Substitutions in an antibody Fv directed at a Rhizobiaceae helix-turn-helix protein

The target is a helix-turn-helix domain-containing protein from Rhizobiaceae.

Target sequence: MSAIAHIRKNIFVANQDEFASIAGVTQPTVSRWERGAGETMTLEQMARIRAEAEARGIVWNDRWFFEPPVTEAAQ

Starting Fv, numbered sequentially along each chain: VH: QVKLQQSGAEFVKAGASVKLSCKTSGYTFTKYHMHWVKQSPGQGLEWIGEINPLIGTTNYNQKFKGKATLTVDKSSSTAYMHLNSLTSEDSAVYYCTSLTFDYSSWGQGTTVTVSS VL: DIELTQSPLSLPVSLGDQASISCTSSQSLRFSKGINFLHWYLQKPGQSPKLLIYTASNRASGVPDRFSGSGSGTDFTLKISRVEAADLGIYFCSQSFKSSVTFGGGTKLEIK

Structure prediction before any mutation:
Amino acid sequence: MSAIAHIRKNIFVANQDEFASIAGVTQPTVSRWERGAGETMTLEQMARIRAEAEARGIVWNDRWFFEPPVTEAAQ
Amino acid sequence: QVKLQQSGAEFVKAGASVKLSCKTSGYTFTKYHMHWVKQSPGQGLEWIGEINPLIGTTNYNQKFKGKATLTVDKSSSTAYMHLNSLTSEDSAVYYCTSLTFDYSSWGQGTTVTVSS
Amino acid sequence: DIELTQSPLSLPVSLGDQASISCTSSQSLRFSKGINFLHWYLQKPGQSPKLLIYTASNRASGVPDRFSGSGSGTDFTLKISRVEAADLGIYFCSQSFKSSVTFGGGTKLEIK
């Protein structure tokens, strides 16, 4: 699972349309990020994602953008 | 406005343990991971690890596994670092710090001096 | 672990000089086009480190424009166009790429 897909699915529990709104992009852009084009993400988009996590009370870790956390998926 | 207030200097014997504290104010304690950094004499910096202040999960530099234990108390907005089995090599200034890719806030540092 | 090597270790200057500090990483720190997770800190005498430059080239809030960062991948440079007394101290590069954080060995900027 890509780092961006992990953020969307497991951190935000959001579909691609919802996550696109969070990041300030289109759904096709989120789809491309998750297929390996995450290198096109801008600092502004990263800051928007972090700000929404903060607004939701999610403790943010910047390393999630390039490395999924040790997963709790087996819980 | 943001303040990370660290506990006072520690003067301890080799073999002892210490527990350092880092109390936050001016921002929501659970906003970011809390990191701990060691500054050795001669001013080298080493990352010790980080803790998620909401759920208490940790990530350690392999070098400090078994040496350092990080905890939090959410009710007092305070992070802690426990160092065990101290040696003269543990004599250093220890910082807590809240880091993001575009922001950092650092405590004032706590000096630990270990006598043989 | 990602190792960061700084040079020089000591940089004596006269006030008003240009200063240049190098940081080389053992692995690429590039996350995406134009984003490298390499940061610069200044620790003034008796103080905690403070962020100067984040993601290789972006100045932190309140940092004067005489500070500039550049580089990509493994090679990074911090430049100070006109050194002032307030700039003296120890400069560290730091990486926050992937599973760990590491620091360079530091560069002491001092008056010759």

All structures and binding effects described here are computed predictions, and none has been measured.

1. The first step makes VL T55W in CDR-L2, and predicted binding is weaker. Tryptophan replaces a small polar side chain with a bulky ring. Neither the variant nor its parent, the best design so far, docks reliably, so contacts cannot explain the loss.

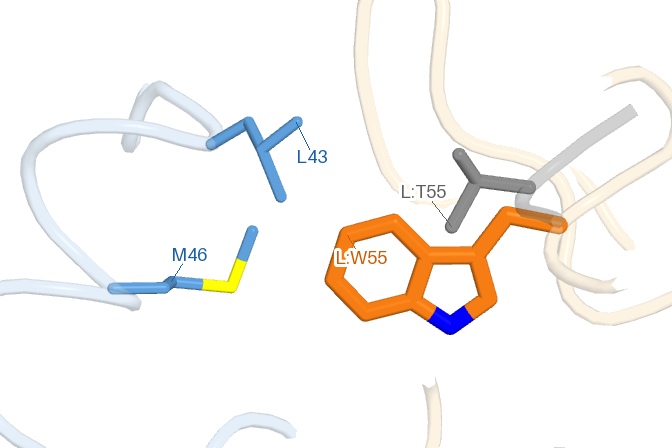
VL T55W with target L43 and M46, with the old side chain in gray, the new in orange and the target in blue. Each close-up shows one of several predicted models, with close polar atoms joined by dashes; the text counts only contacts that most of the models share.

2. VH Y32I, in CDR-H1, leaves predicted binding about the same. The tyrosine had no dependable placement, and the isoleucine only grazes target E54, V59 and W60, apparently too lightly to matter. The starting design remains the parent.

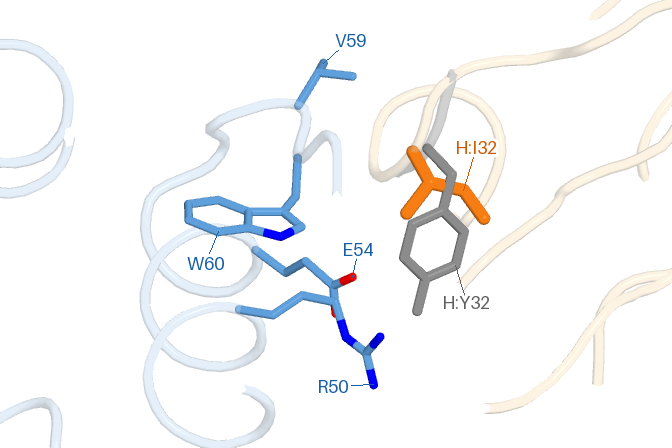
VH Y32I with target R50, E54, V59 and W60.

3. With VH Y32R/F101H, the Fv comes out behind in the prediction. Aromatic residues in CDR-H1 and CDR-H3 become more polar, but with no settled binding mode before or after, neither substitution can be singled out. Both are dropped.

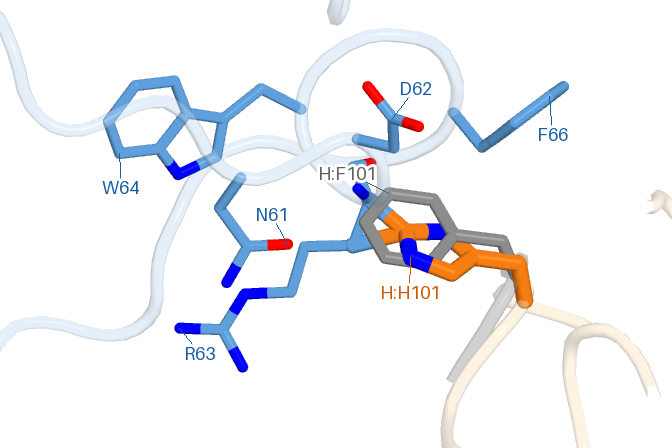
VH F101H with target N61, D62, R63, W64 and F66, the parent superposed on the variant's pose.

4. VL K98L gives a poorer predicted binder and is discarded. It exchanges a positive charge in CDR-L3 for a hydrophobic side chain. Docking stays uncertain, leaving the cause open.

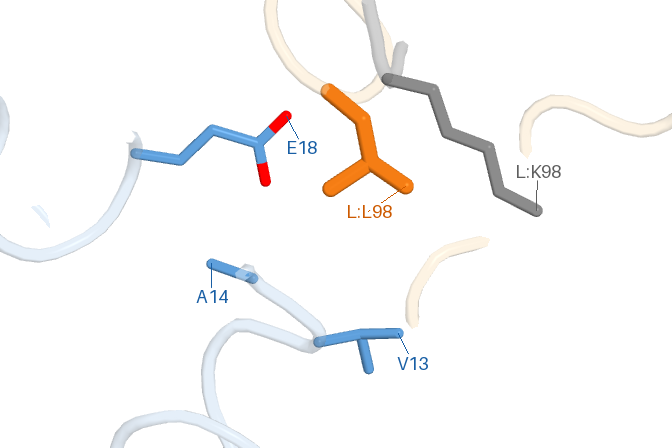
VL K98L with target V13, A14 and E18, the parent superposed on the variant's pose.

5. Predicted binding is weaker for VH F101V with VL T55A. Both substitutions shrink a side chain, in CDR-H3 and CDR-L2 respectively, but there are no trustworthy contacts to show which matters. The parent stands.

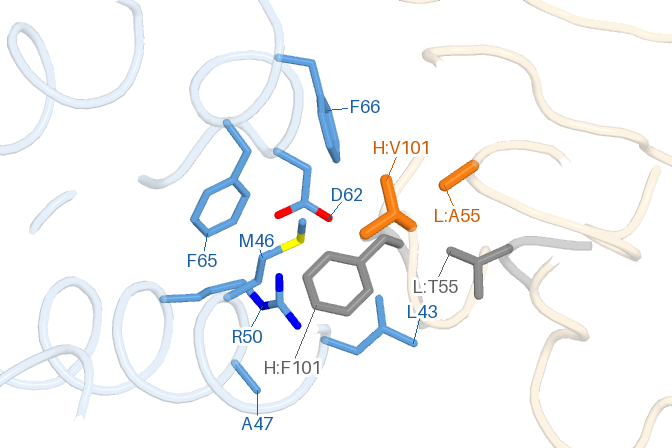
VH F101V and VL T55A with target L43, M46, A47, R50, D62, F65 and F66.

6. VH T100I with VL F31L/N58R comes out behind in the prediction. CDR-H3 loses a hydroxyl, CDR-L1 loses an aromatic ring and CDR-L2 gains a charge. The complex is again too poorly defined to separate their effects, and none is retained.

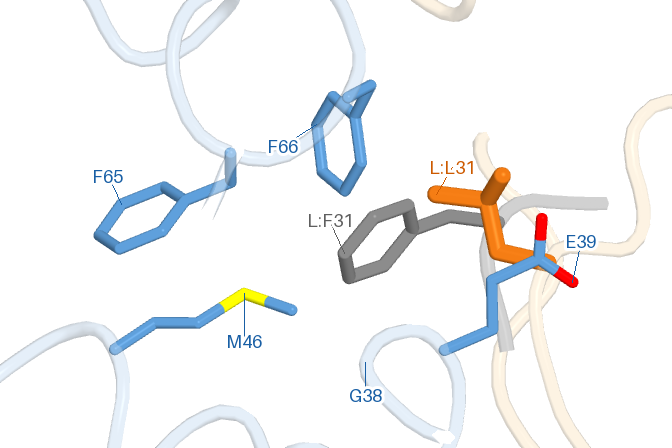
VL F31L with target G38, E39, M46, F65 and F66.

7. VL I35D, in CDR-L1, makes little difference to predicted binding. The isoleucine had no reliable position, whereas the aspartate rests against target L43. Leucine offers a carboxylate no polar partner, which may be why the contact brings no benefit. Isoleucine stays.

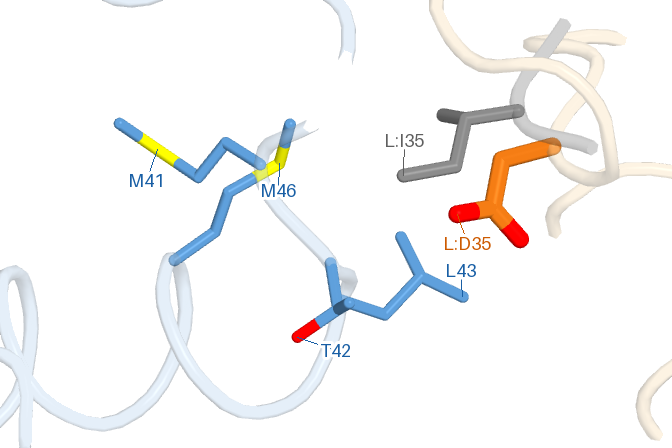
VL I35D with target M41, T42, L43 and M46.

8. VH Y32R/H33F yields a better predicted binder, and the previously uncertain CDR-H1 now has defined contacts. VH R32 lies against target E54 and forms a salt bridge with it, though the like charge of target R50 is close. VH F33 meets target V59, W60, N61 and W64, a largely hydrophobic patch that plausibly suits phenylalanine better than histidine. Neither substitution is tested alone, so the gain belongs to the pair, and this design becomes the parent.

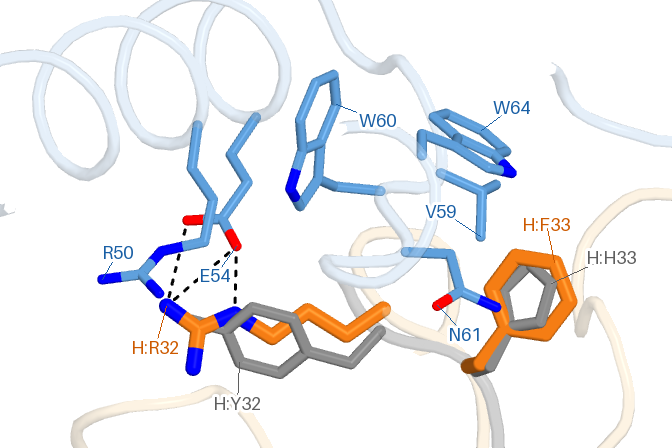
VH Y32R/H33F with target R50, E54, V59, W60, N61 and W64.

9. For VH K31R/T100G with VL S99A, predicted binding is stronger. In CDR-H1, VH R31 keeps the lysine's packing against target E54 and its main-chain hydrogen bond with target W60, and adds a hydrogen bond to the E54 backbone. In CDR-H3, VH G100 gives up the threonine's packing and hydrogen bond with target R50 and only brushes target D62. VH Y103 now leans on R50, while VH D102 approaches the like-charged D62. In CDR-L3, the serine scarcely reached target R63, but VL A99 hydrogen-bonds through its backbone to target R63 and E67. Smaller side chains may let these loops settle closer, although the credit cannot be divided. All three substitutions are carried forward.

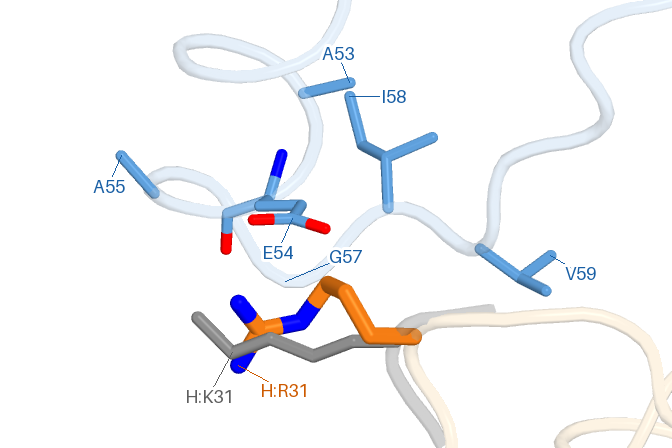
VH K31R with target A53, E54, A55, G57, I58 and V59.

10. VH N52W with VL F37L comes out far behind in the prediction. In the parent, VH N52 of CDR-H2 touches target V59, and VL F37 of CDR-L1 contacts target M46 and F66. The variant no longer docks reliably and is set aside. Tryptophan may be too large for the space beside V59, but the leucine could also contribute.

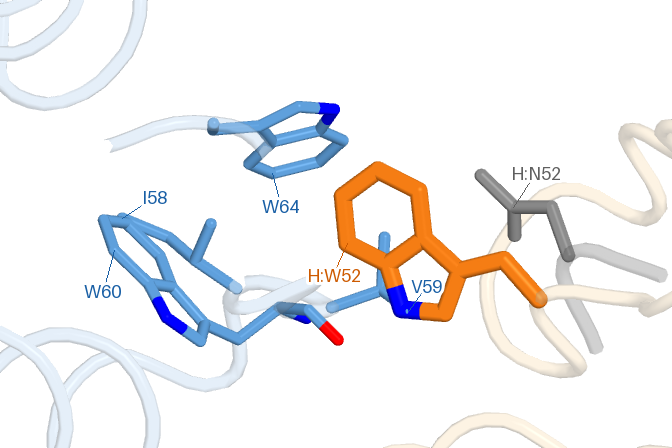
VH N52W with target I58, V59, W60 and W64, the variant superposed on the parent's pose.

11. VH L54Y/F101S with VL S32N is a much poorer predicted binder and is not kept. In the parent, VH L54 of CDR-H2 rests on target V59, and VL S32 of CDR-L1 hydrogen-bonds to the backbone of target E39 and M41. VH F101 sits among target L43, M46, A47, R50 and D62, with a backbone hydrogen bond to D62. The variant has no settled pose. Serine could hardly fill the ring's hydrophobic site, a likely but unisolated cause.

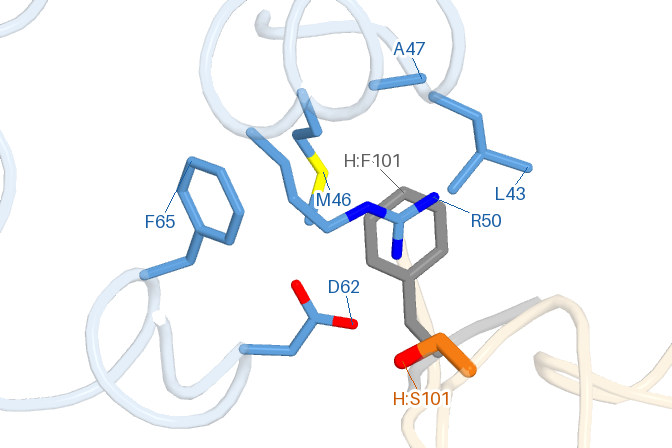
VH F101S with target L43, M46, A47, R50, D62 and F65, the variant superposed on the parent's pose.

12. Predicted binding is far weaker with VH N52W/F101M, so the parent is unchanged. Docking becomes uncertain, leaving no dependable counterpart to the contacts of VH N52 with target V59 or of VH F101 around target M46. Methionine is hydrophobic but lacks the flat, rigid ring. The tryptophan also appears in step 10, however, and could account for both losses.

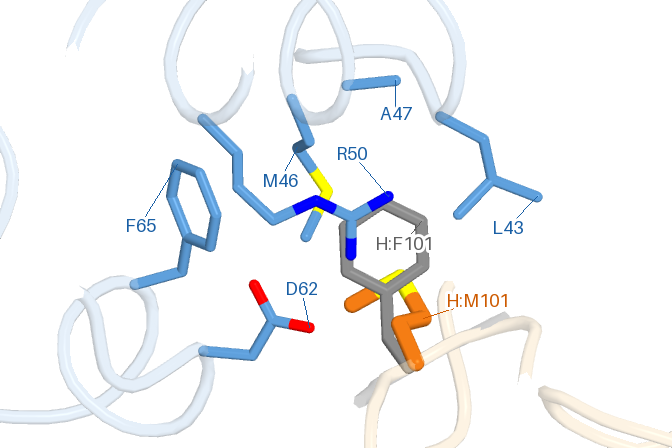
VH F101M with target L43, M46, A47, R50, D62 and F65, the variant superposed on the parent's pose.

13. VH L54F/F101Y with VL F37G falls far behind in the prediction and is rejected. VH F54 still meets target V59, and VH Y101 keeps most of the phenylalanine's contacts, touching target F65 instead of A47. The light chain changes more. VL G37 has no side chain to reach target M46 and F66, VL S32 and K33 lose their hydrogen bonds to the target E39 backbone, and VL T55 leaves target L43. This pattern suggests that glycine loosens CDR-L1, though the VH substitutions may share the responsibility.

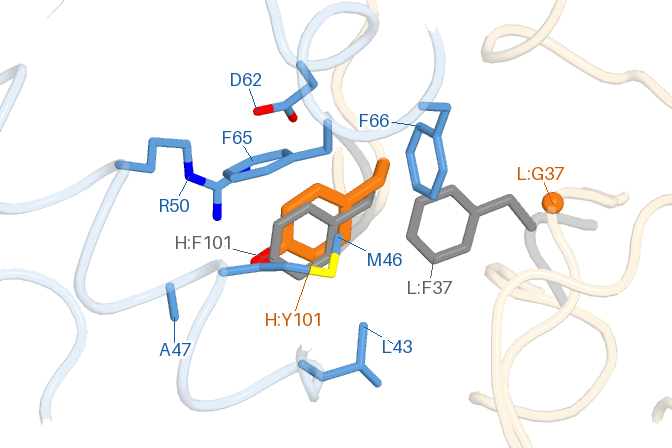
VH F101Y and VL F37G with target L43, M46, A47, R50, D62, F65 and F66.

14. VH T30A with VL T55E produces a much poorer predicted binder. In the parent, VH T30 of CDR-H1 only skims target V59, while VL T55 lies against target L43. The variant has no reliable placement. A charge beside that leucine is a plausible cost, but it is not tested alone. Both threonines stay.

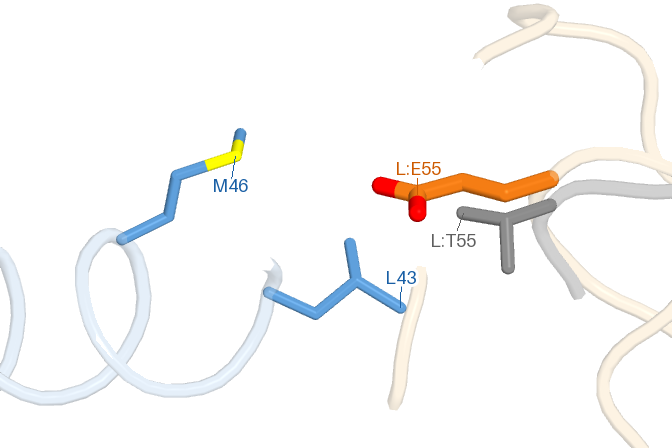
VL T55E with target L43 and M46, the variant superposed on the parent's pose.

15. With VL F37I alone, predicted binding is stronger. The isoleucine keeps the contact with target F66 but not with M46, and VL T55 parts from target L43. These losses do not explain the gain, although a compact, branched side chain may fit more comfortably beside F66. The variant becomes the parent.

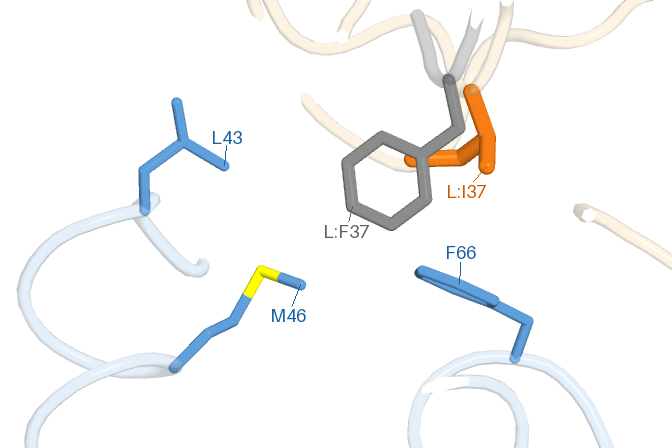
VL F37I with target L43, M46 and F66.

16. VH F33Y/G100E comes out behind in the prediction. VH Y33 covers the same target residues as the phenylalanine, V59, W60, N61 and W64, and VH E100, like the glycine, only grazes target D62. Elsewhere, VL F31 loses target F65. A hydroxyl on a hydrophobic patch or an acid near D62 could each be unfavorable, and neither is adopted.

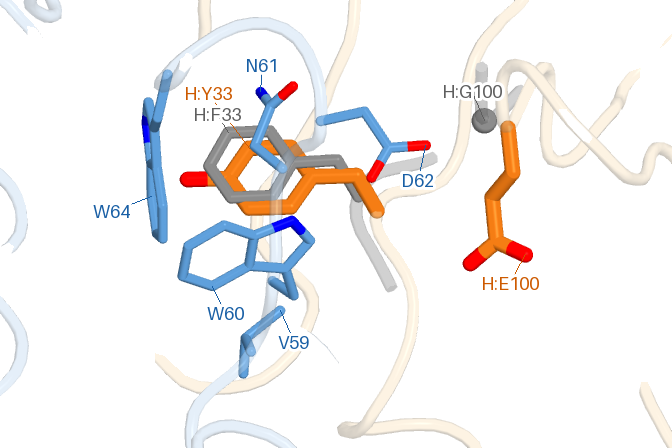
VH F33Y/G100E with target V59, W60, N61, D62 and W64.

17. VH L54R makes a poorer predicted binder. Arginine still contacts target V59, but brings a charge to a nonpolar partner. Across the interface, VL F31 loses target M41 and F65, and VL S32 loses its hydrogen bond to the M41 backbone, suggesting that the whole Fv shifts. Leucine is retained.

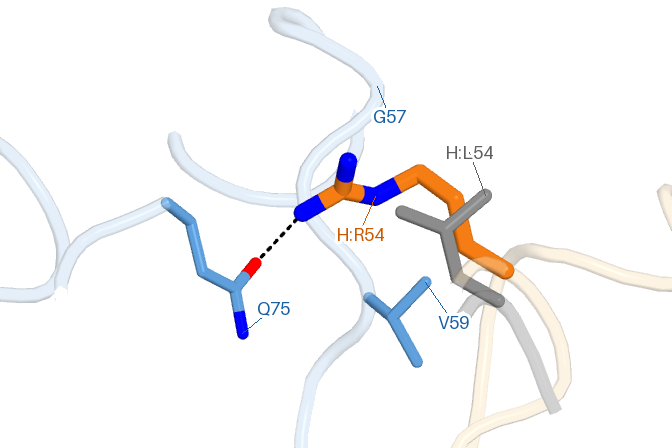
VH L54R with target G57, V59 and Q75.

The best design is that of step 15, carrying VH K31R/Y32R/H33F/T100G and VL F37I/S99A. Its predicted binding is far stronger than that of the starting Fv, and its interface is modelled with confidence.

Final sequence: VH: QVKLQQSGAEFVKAGASVKLSCKTSGYTFTRRFMHWVKQSPGQGLEWIGEINPLIGTTNYNQKFKGKATLTVDKSSSTAYMHLNSLTSEDSAVYYCTSLGFDYSSWGQGTTVTVSS VL: DIELTQSPLSLPVSLGDQASISCTSSQSLRFSKGINILHWYLQKPGQSPKLLIYTASNRASGVPDRFSGSGSGTDFTLKISRVEAADLGIYFCSQSFKASVTFGGGTKLEIK

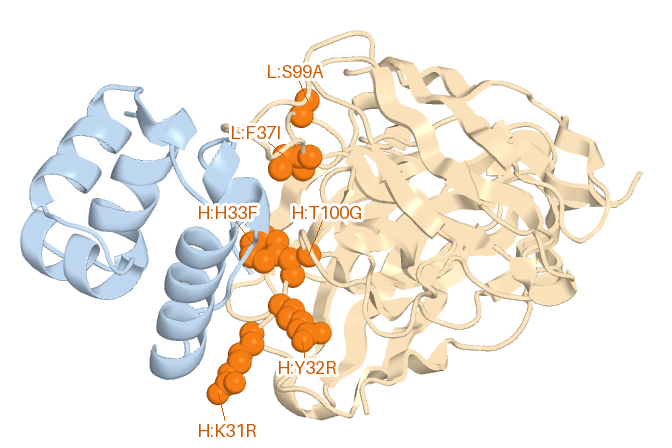
The whole final complex, with the target in pale blue, the Fv in pale orange and side chains that differ from the start as orange spheres.

For this target, the predictions favor hydrophobic side chains on two neighboring surfaces. The first, target V59, W60, N61 and W64, takes phenylalanine at VH 33, with VH N52, P53 and L54 gathered around V59. The second, target M41, L43, M46, F65 and F66, takes the rings of VH F101, VL F31 and VL F97, together with VL I35 and I37. At VL 37, isoleucine is preferred to phenylalanine, the only gain traced to a single substitution.

Polar contacts border these surfaces in the model. Arginine at VH 31 bonds to the backbone of target E54, and salt bridges join VH E50 to target R63, VH D102 to target R50, and VL R30 to target E39. VL S32 and K33 bond to the backbone of target M41 and E39, respectively. Small residues at VH 100 and VL 99 accompany a close approach to target D62, R63 and E67.

The predictions disfavor arginine at VH 54 and, in the starting design, tryptophan at VL 55 and leucine at VL 98. On evidence from combined substitutions only, they also argue against replacing VH F101, placing tryptophan at VH 52, removing the side chain at VL 37, or putting glutamate at VH 100 or VL 55.